The target was a DUF982 domain-containing protein from an unclassified Mesorhizobium, and the sequence used may be just one domain of it. Its site was a helical surface rich in alanine and other uncharged residues, bordered by a few charged side chains and a proline-containing loop.

Target sequence: MHDRTFSTPVALTVGAGYKRTIASFSEMHEFLTEFPPSRRRLSYGAAVKACEAARAGEISAEAARDALITFAVTAGILWPAAQPAVSVKPVVRGLGGYAA

Starting design, a minibinder of 93 residues: NKEKKLRKKIEKLFEKLRGKHDPESAFRKVVEEVAKLSGVDPDDLMELFREIVSGYKKYAKEQGEGDGEISEERYEQIYKRFLVLLKIFVVHQ

Structure prediction before any mutation:
């Protein structure tokens, strides 16, 4: 009962085009906490409140999912349905692969 | 008590909105009532709505759903999702 899941996960575009899937209230909270403060607008605040309300049992998981999708569309990070996932080809540059 | 009254007003406005008005005009009345009840600036809520519509237009274009035009069915979805956000705003702590 601590962490509820969405019936259908939400796929987001992060970083340089990688796919991140959010399927639970914990994952939604973690993602929102990581989202850059400089990009936090009104829809972000609504998504945070929705996540908190869903964890408190005040709104449904579907309402929280709808708030996440709306935030993602507004921020331009909702995963495109027709675009192939790029998460299967991770680049090693993130571990110090840059030449300097 | 205030929370329960606000939720009922939003539900009533949502029912009036369903299928009756052009999309943006109908939502203005809902936004103004929510702003009054929640203390949020109505101009900020209208800006949020326009950003949501703009985001859906861009998303639809990326999916090949016509040149970024939003169907009446998609507008209905946008309105329903925006109303869910408005309810969440008025329950804010």
């Amino acid at each position: 009962m601590h962490d509820r899941t969405f019936s259908t996960p939400v796929a987001l575009t992060v970083g340089a085009g990688y796919k991140r899937t959010i399927a639970s209230f914990s994952e939604m909270h973690e993602f929102l906490t990581e989202f850059p403060p400089s990009r936090r607008r009104l829809s972000y605040g609504a998504a945070v409140k929705a996540c908190e309300a869903a964890r408190a049992g005040e709104i449904s998981a579907e309402a929280a999912r709808d708030a996440l999708i709306t935030f993602a569309v507004t921020a331009g990070i909702l995963w495109p349905a027709a675009q192939p996932a790029v998460s299967v080809k991770p680049v090693v540059r993130g571990l110090g692969g840059y030449a300097a | 008590n205030k929370e329960k009254k606000l939720r009922k007003k939003i539900e009533k406005l949502f029912e009036k909105l369903r299928g009756k008005h052009d999309p943006e005009s109908a939502f203005r009345k809902v936004v103004e009532e929510v702003a009054k009840l929640s203390g949020v600036d109505p101009d900020d809520l209208m800006e949020l709505f326009r950003e949501i519509v703009s985001g859906y237009k861009k998303y639809a274009k990326e999916q090949g759903e016509g040149d970024g035009e939003i169907s009446e069915e998609r507008y209905e979805q946008i309105y329903k999702r925006f109303l869910v956000l408005l309810k969440i705003f008025v329950v804010h702590q």

The structures and the effect of every sequence change were inferred by computation, and none was measured.

The starting binder, which served as the first lead, met the target with its third and fourth helices. On the third, Glu51 formed a salt bridge with target Arg41, while Leu48, Ile52, Tyr56 and Tyr59 lay against target Leu42, Thr70, Val73 and Pro80, respectively. On the fourth, Arg81 paired with target Asp66, and Leu85, Ile88 and Phe89 covered the region around target Ala46 and Ala50.

The first mutant combined Glu47 to Tyr, Ile52 to Met, Tyr56 to Arg and Tyr59 to Trp, all in the third helix, and was predicted to weaken binding greatly. No reliable pose emerged, so there were no new contacts to examine. The swaps disturbed a strip that had faced the target from Arg41 to Pro80, and any of them could have contributed.

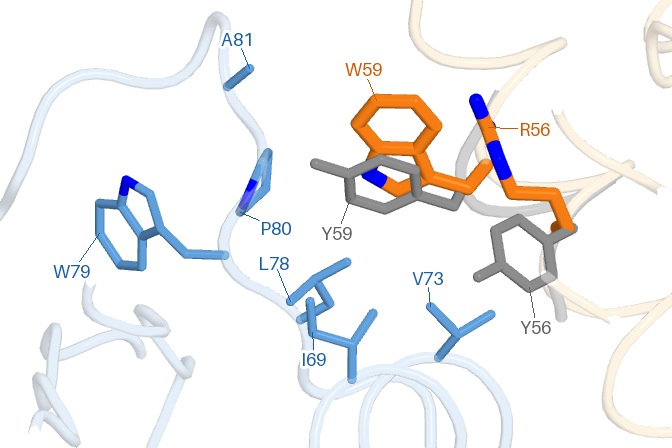
Tyr59 to Trp and Tyr56 to Arg laid onto the earlier pose near target Val73, Leu78 and Pro80, with old side chains gray, new ones orange and target residues blue. The close-ups each come from a single predicted structure, whose polar contacts are dashed; only those that persist from model to model count as bonds in the text.

Tyr56 to Arg, taken alone, also sharply reduced predicted binding. The tyrosine had rested on target Val73, and with arginine the binder could not be placed with confidence. A long, positively charged side chain was probably a poor neighbor for valine, and this swap was enough to account for the previous result.

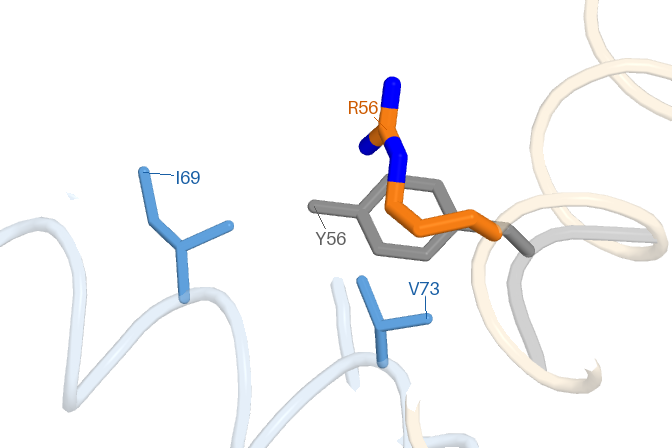
Tyr56 to Arg laid onto the earlier pose, with target Ile69 and Val73.

When the binder acquired Glu51 to Lys, the modelled complex was about as stable as before. The charge reversal removed the bridge to target Arg41, and the lysine only grazed Thr74. The binder shifted, bringing its Ile52 onto target Thr74 and taking its Ile88 off target Ile59. That adjustment may have offset the lost bridge. The starting design remained the current lead.

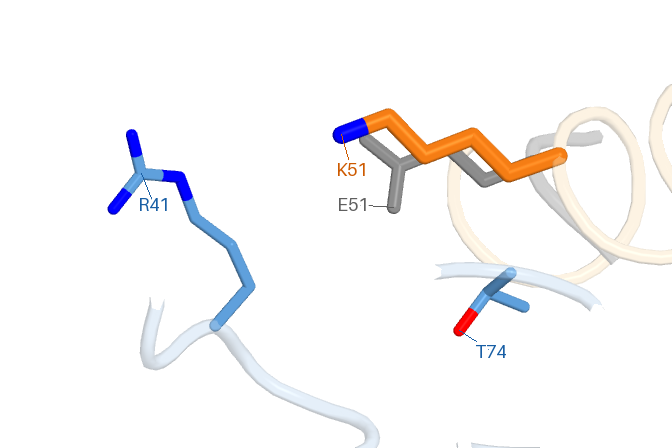
Glu51 to Lys, with target Arg41 and Thr74.

Gly55 to Leu with Phe89 to Glu rendered the binder far less sticky in the prediction. No dependable pose was found. Gly55, in the third helix, had just brushed target Val73, where leucine may have lacked room. Phe89 had covered target Leu42 and Ala46, a nonpolar surface ill suited to a carboxylate. Either change could have been responsible.

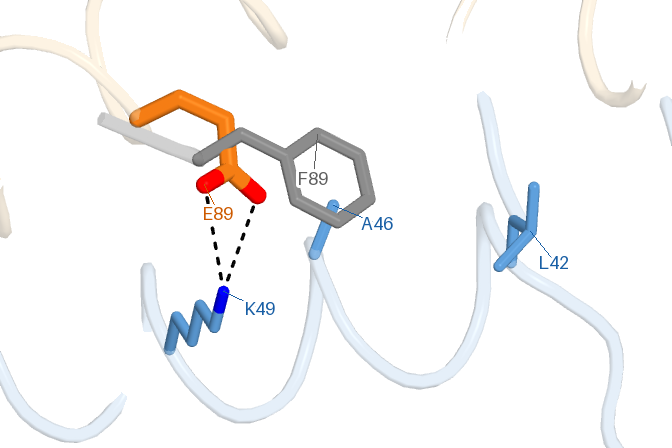
Phe89 to Glu, with target Leu42, Ala46 and Lys49.

A mutant carrying Arg7 to Glu, Gly55 to Pro, Phe89 to Asn and Gln93 to Lys weakened computed binding to the target. Position 7 lay away from the interface, and position 93 only skimmed target Lys49 with either residue. Asn89 exchanged the ring's nonpolar contacts for a hydrogen bond to Lys49. Pro55 settled on target Val73, although proline tends to distort a helix. As the pose moved, binder Glu51 left target Arg41 for Leu42 and Ser43, Tyr56 left target Val73, and Arg81 lost its bridge to target Asp66. The new contacts apparently did not repay these losses.

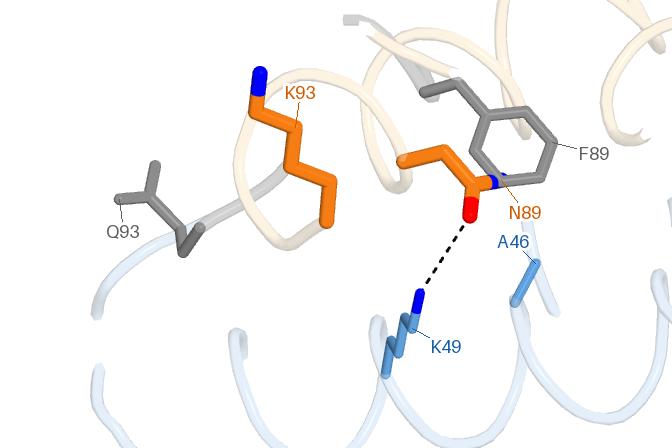
Phe89 to Asn and Gln93 to Lys near target Ala46 and Lys49, with the old binder laid onto the new pose.

Glu51 to Asp, Ile52 to Leu, Leu85 to Met and Phe89 to Tyr together improved predicted binding. The shorter Asp51 kept the bridge to target Arg41 and also touched Thr74, while Leu52 lay on Thr74 instead of Thr70. Flexible Met85 retained the leucine's contacts with target Ala46, Ala67 and Thr70 and reached Ser43. Tyr89 still covered target Leu42 and Ala46, adding hydrogen bonds to their backbone and contact with Lys49.

Elsewhere, binder Val40 met target Leu42, Glu47 met Arg41, and Lys58 bonded to the backbone of Gly76, though a few peripheral contacts lapsed. Each swap preserved the broad chemistry of its position, perhaps refining the fit, but none could be credited alone. This mutant became the current lead.

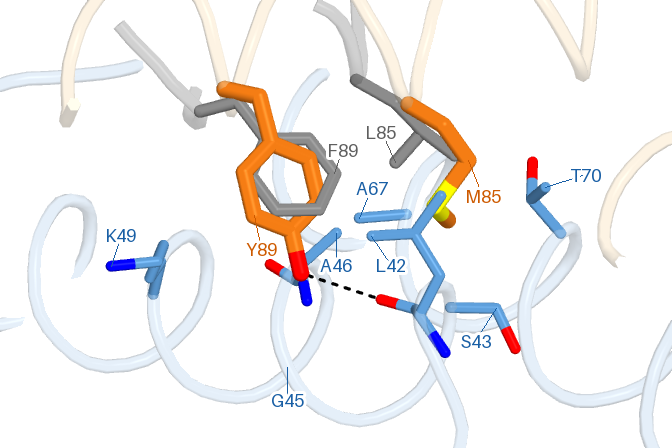
Leu85 to Met and Phe89 to Tyr, with target Leu42, Ser43, Ala46, Lys49, Ala67 and Thr70.

With Val40 to Asn and Asp51 to Asn, the complex was expected to be much less stable. Position 40, in a binder loop, lost its hold on target Leu42. Asn51 still touched target Thr74 but, being neutral, made no salt bridge, and binder Glu47 also came off target Arg41. Loosening neighboring nonpolar and charged contacts at once may explain the size of the loss.

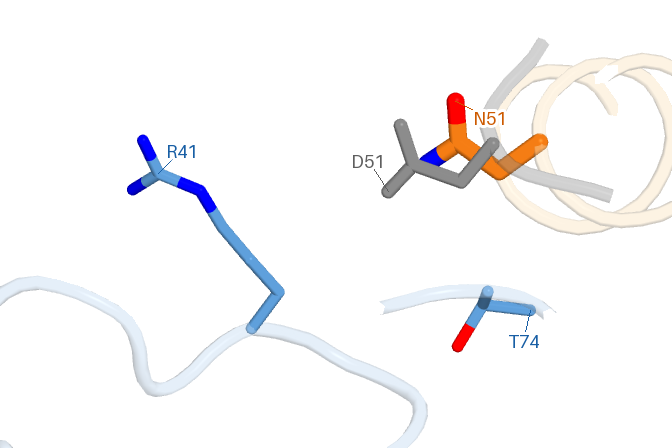
Asp51 to Asn, with target Arg41 and Thr74.

Glu62 to Ala, in the third helix, made the binder no more or less sticky in the model. Alanine touched target Pro80 as glutamate had, suggesting that this contact needed no carboxylate. Binder Arg81 gained a hydrogen bond to target Thr70 without evident benefit, and the swap was not kept.

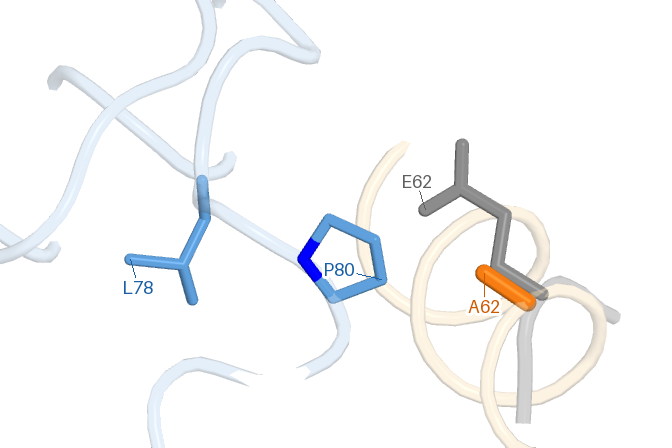
Glu62 to Ala, with target Leu78 and Pro80.

Tyr59 to Val with Arg74 to Leu left predicted binding essentially as it was. In the current lead, Tyr59 had spread over target Leu78, Pro80, Gln83 and Pro84 and bonded to the backbone of Ala82 and Gln83, whereas valine merely grazed Leu78. Binder position 74, in the fourth helix, lost a faint contact with target Gln83. The contacts did not explain why so much could be spared, and the lead stood.

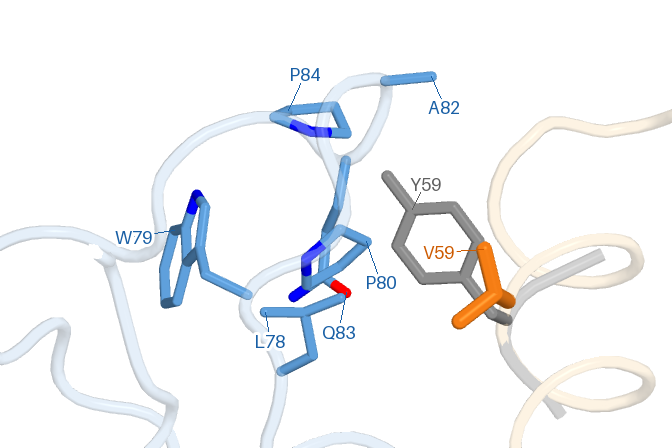
Tyr59 to Val beside the target stretch from Leu78 to Pro84.

Glu62 to Ala, now paired with Gln63 to Asn, improved computed binding. Ala62 again touched target Pro80. Gln63 had only skirted the target loop, but the shorter Asn63 nestled against Pro80 and Ala82 and hydrogen-bonded to the backbone of Ala81 and Ala82, while binder Tyr59 gave up its bond to target Gln83. Since Ala62 alone had been neutral, the gain probably came from asparagine, perhaps helped by its smaller neighbor. A compact amide suits exposed loop backbone. Both swaps passed into the current lead.

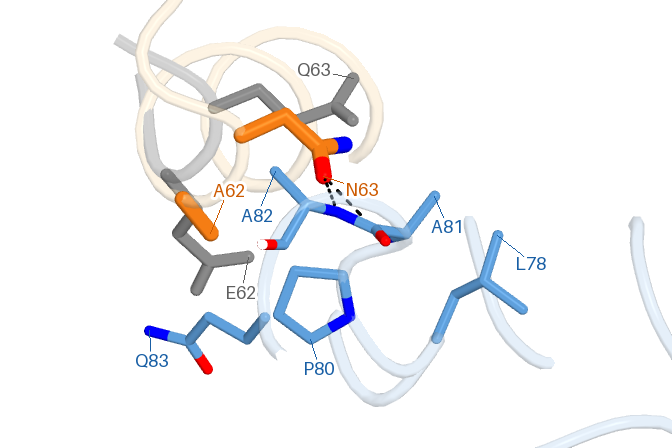
Gln63 to Asn and Glu62 to Ala, with target Leu78, Pro80, Ala81, Ala82 and Gln83.

Given Asp44 to Asn, Asp51 to Met, Leu52 to Thr and Gly55 to Leu, the binder was predicted to form a far less stable complex. It had no convincing pose. Asp44 had been marginal to the interface, but the other swaps removed the acid facing target Arg41, shortened the side chain on Thr74 and added bulk beside Val73. Leu55 had accompanied an earlier loss of pose, which made it suspect without isolating it.

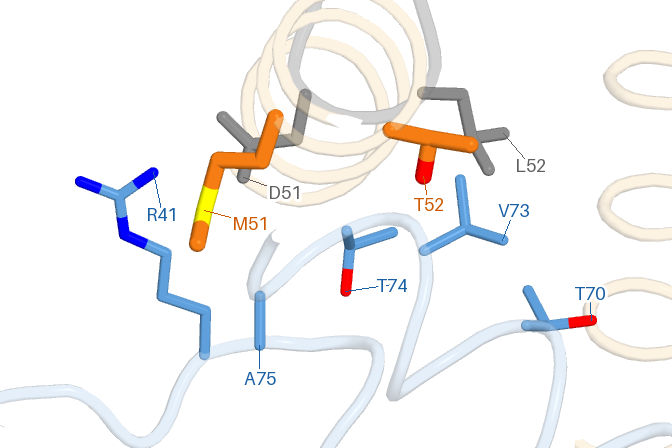
Leu52 to Thr and Asp51 to Met laid onto the earlier pose, with target Arg41, Thr70, Val73 and Thr74.

Tyr56 to Gln left the modelled binder about as sticky as before. Glutamine kept the contact with target Val73. Binder His92 gained target Ile59, while Val40 slipped off target Leu42 and Arg81 lost a bond to the backbone of target Asp66. An aromatic ring thus seemed dispensable here, and arginine's earlier penalty more likely reflected its charge or length. The current lead kept tyrosine.

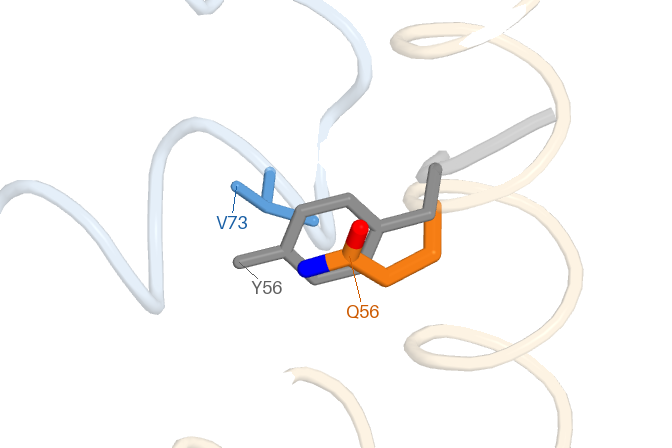
Tyr56 to Gln, with target Val73.

The conservative swap Lys61 to Arg, in the third helix, strengthened predicted binding to the target. Neither residue made a steady contact, and the only change at the interface was that binder Val84 left target Ala67. The contacts offered no explanation, though an effect on the binder's own helix was possible. The mutant became the current lead.

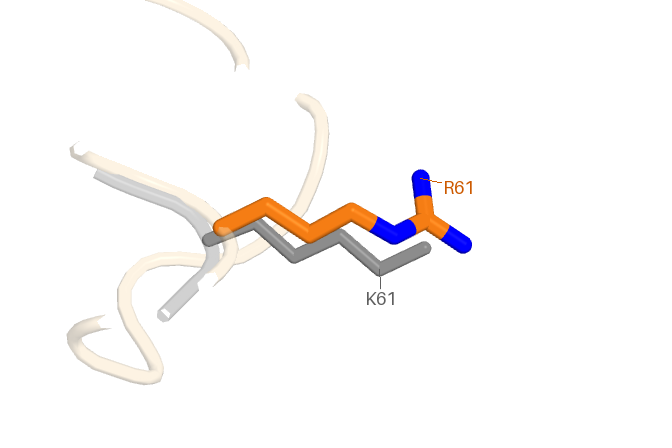
Lys61 to Arg, with no target residue close enough to be drawn.

Gly19 to Lys, in a binder loop, weakened computed binding. This position, too, had no lasting contact before or after. Binder His92 exchanged its backbone hydrogen bond to target Lys49 for contact with Ile59. Glycine permits turns that other residues strain to adopt, so the cost may have arisen within the binder's fold.

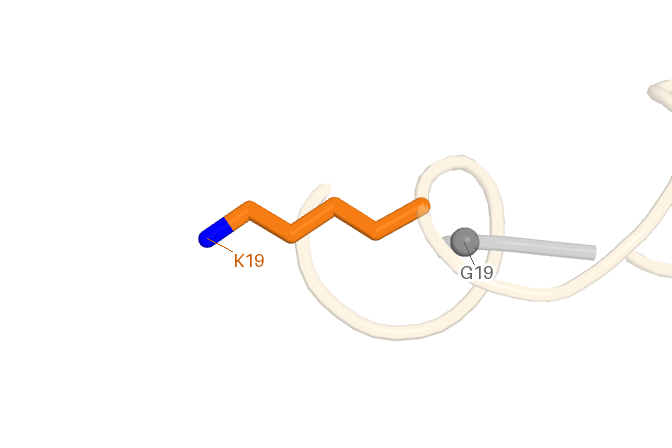
Gly19 to Lys, with no target residue near enough to appear.

With Asp44 to Asn, Glu47 to Asp, Gly55 to Ala and Tyr59 to Lys, the predicted complex was much less stable. Asn44 and Ala55 came to rest on target Leu42 and Val73, and Asp47 preserved the salt bridge that Glu47 by then made with Arg41. Lys59, however, abandoned target Leu78 and Pro80, binder Lys58 lost target Gly76, and Ala62 lost Pro80. The losses clustered at the target loop, pointing toward Lys59, although Ala55 could also have pushed the helix away.

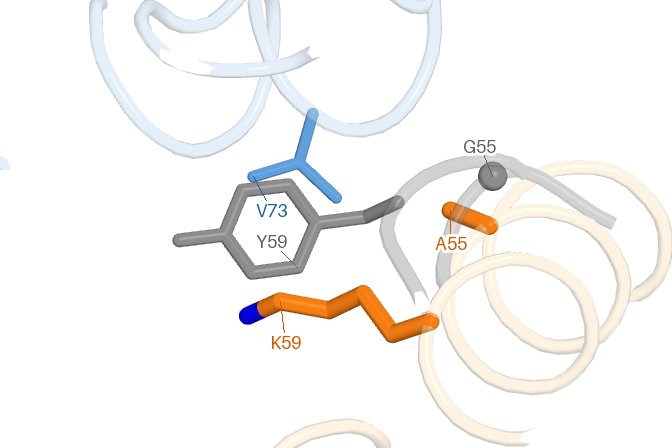
Tyr59 to Lys and Gly55 to Ala near target Val73, with the old binder laid onto the new pose.

Tyr59 to Arg rendered the binder less sticky in the prediction. Arginine touched target Leu78 and bonded to its backbone but did not cover Pro80. Binder Ala62 and Asn63 also left Pro80, and Asn63 lost its bond to target Ala81. Because valine had been tolerated in an earlier lead, the likelier problem was a long, charged side chain unsettling its neighbors' hold on the loop.

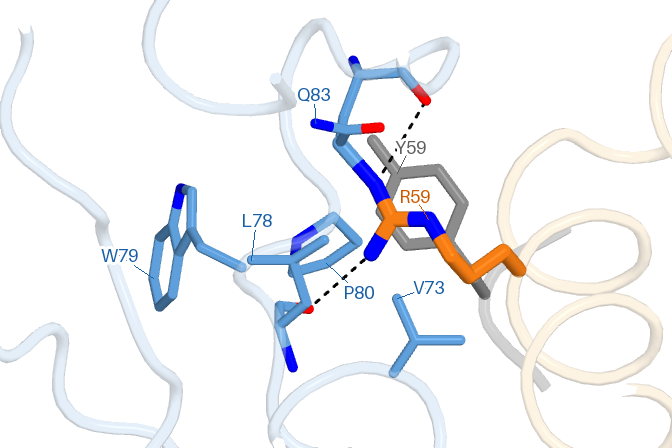
Tyr59 to Arg near target Leu78, Trp79 and Pro80, with the old binder laid onto the new pose.

Asp51 to Trp greatly weakened predicted binding to the target. The indole lay against target Arg41 and Thr74, but the salt bridge vanished and binder Glu47 no longer packed against Arg41. Lysine had been tolerated here in the starting design, where the pose shifted, so lost charge pairing was probably only part of the cost. The rigid ring may also have crowded this edge of the site.

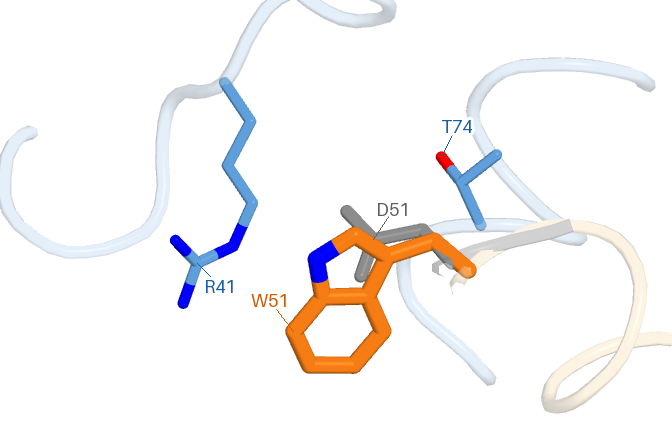
Asp51 to Trp, with target Arg41 and Thr74.

The best design overall was the lead that emerged with Arg61. It carried Glu51 to Asp, Ile52 to Leu, Lys61 to Arg, Glu62 to Ala, Gln63 to Asn, Leu85 to Met and Phe89 to Tyr. Its interface was modelled with confidence, and its predicted binding far exceeded that of the start.

Final design: NKEKKLRKKIEKLFEKLRGKHDPESAFRKVVEEVAKLSGVDPDDLMELFRDLVSGYKKYARANGEGDGEISEERYEQIYKRFLVMLKIYVVHQ

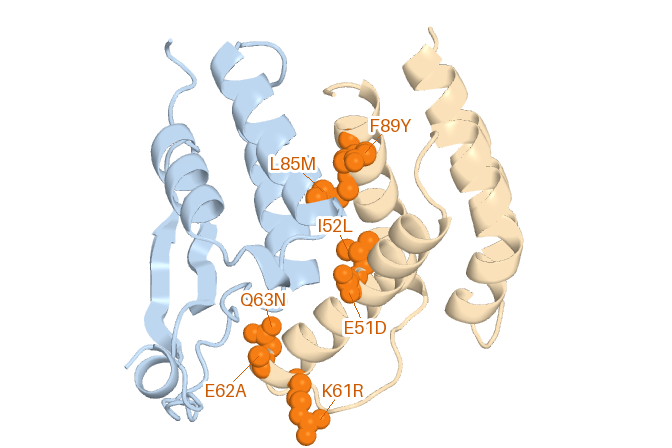
The whole final complex, with the target pale blue, the binder pale orange and the side chains that differ from the start as orange spheres.

For this target, the predictions favored a largely nonpolar face with polar partners at its edges. Binder Val40 and Leu48 covered target Leu42, Leu52 lay on Thr74, and Met85, Ile88 and Tyr89 surrounded Ala46. The tyrosine's packing persisted in the final model, though its hydrogen bonds did not. Acids at binder positions 47 and 51 paired with target Arg41, and binder Arg81 paired with target Asp66. Along the target loop, binder Lys58 bonded to Gly76, Tyr59 and Ala62 rested on Pro80, and the short amide of Asn63 engaged the backbone. Uncharged residues suited binder positions 56 and 59 without having to be aromatic, and away from the interface Arg61 and Gly19 were preferred for reasons the contacts did not reveal.

The predictions disfavored arginine at binder positions 56 and 59 and tryptophan at 51. They also cautioned against lysine at 59, asparagine at 40 or 51, glutamate or asparagine at 89, and anything larger than glycine at 55, though these were tested only alongside other swaps.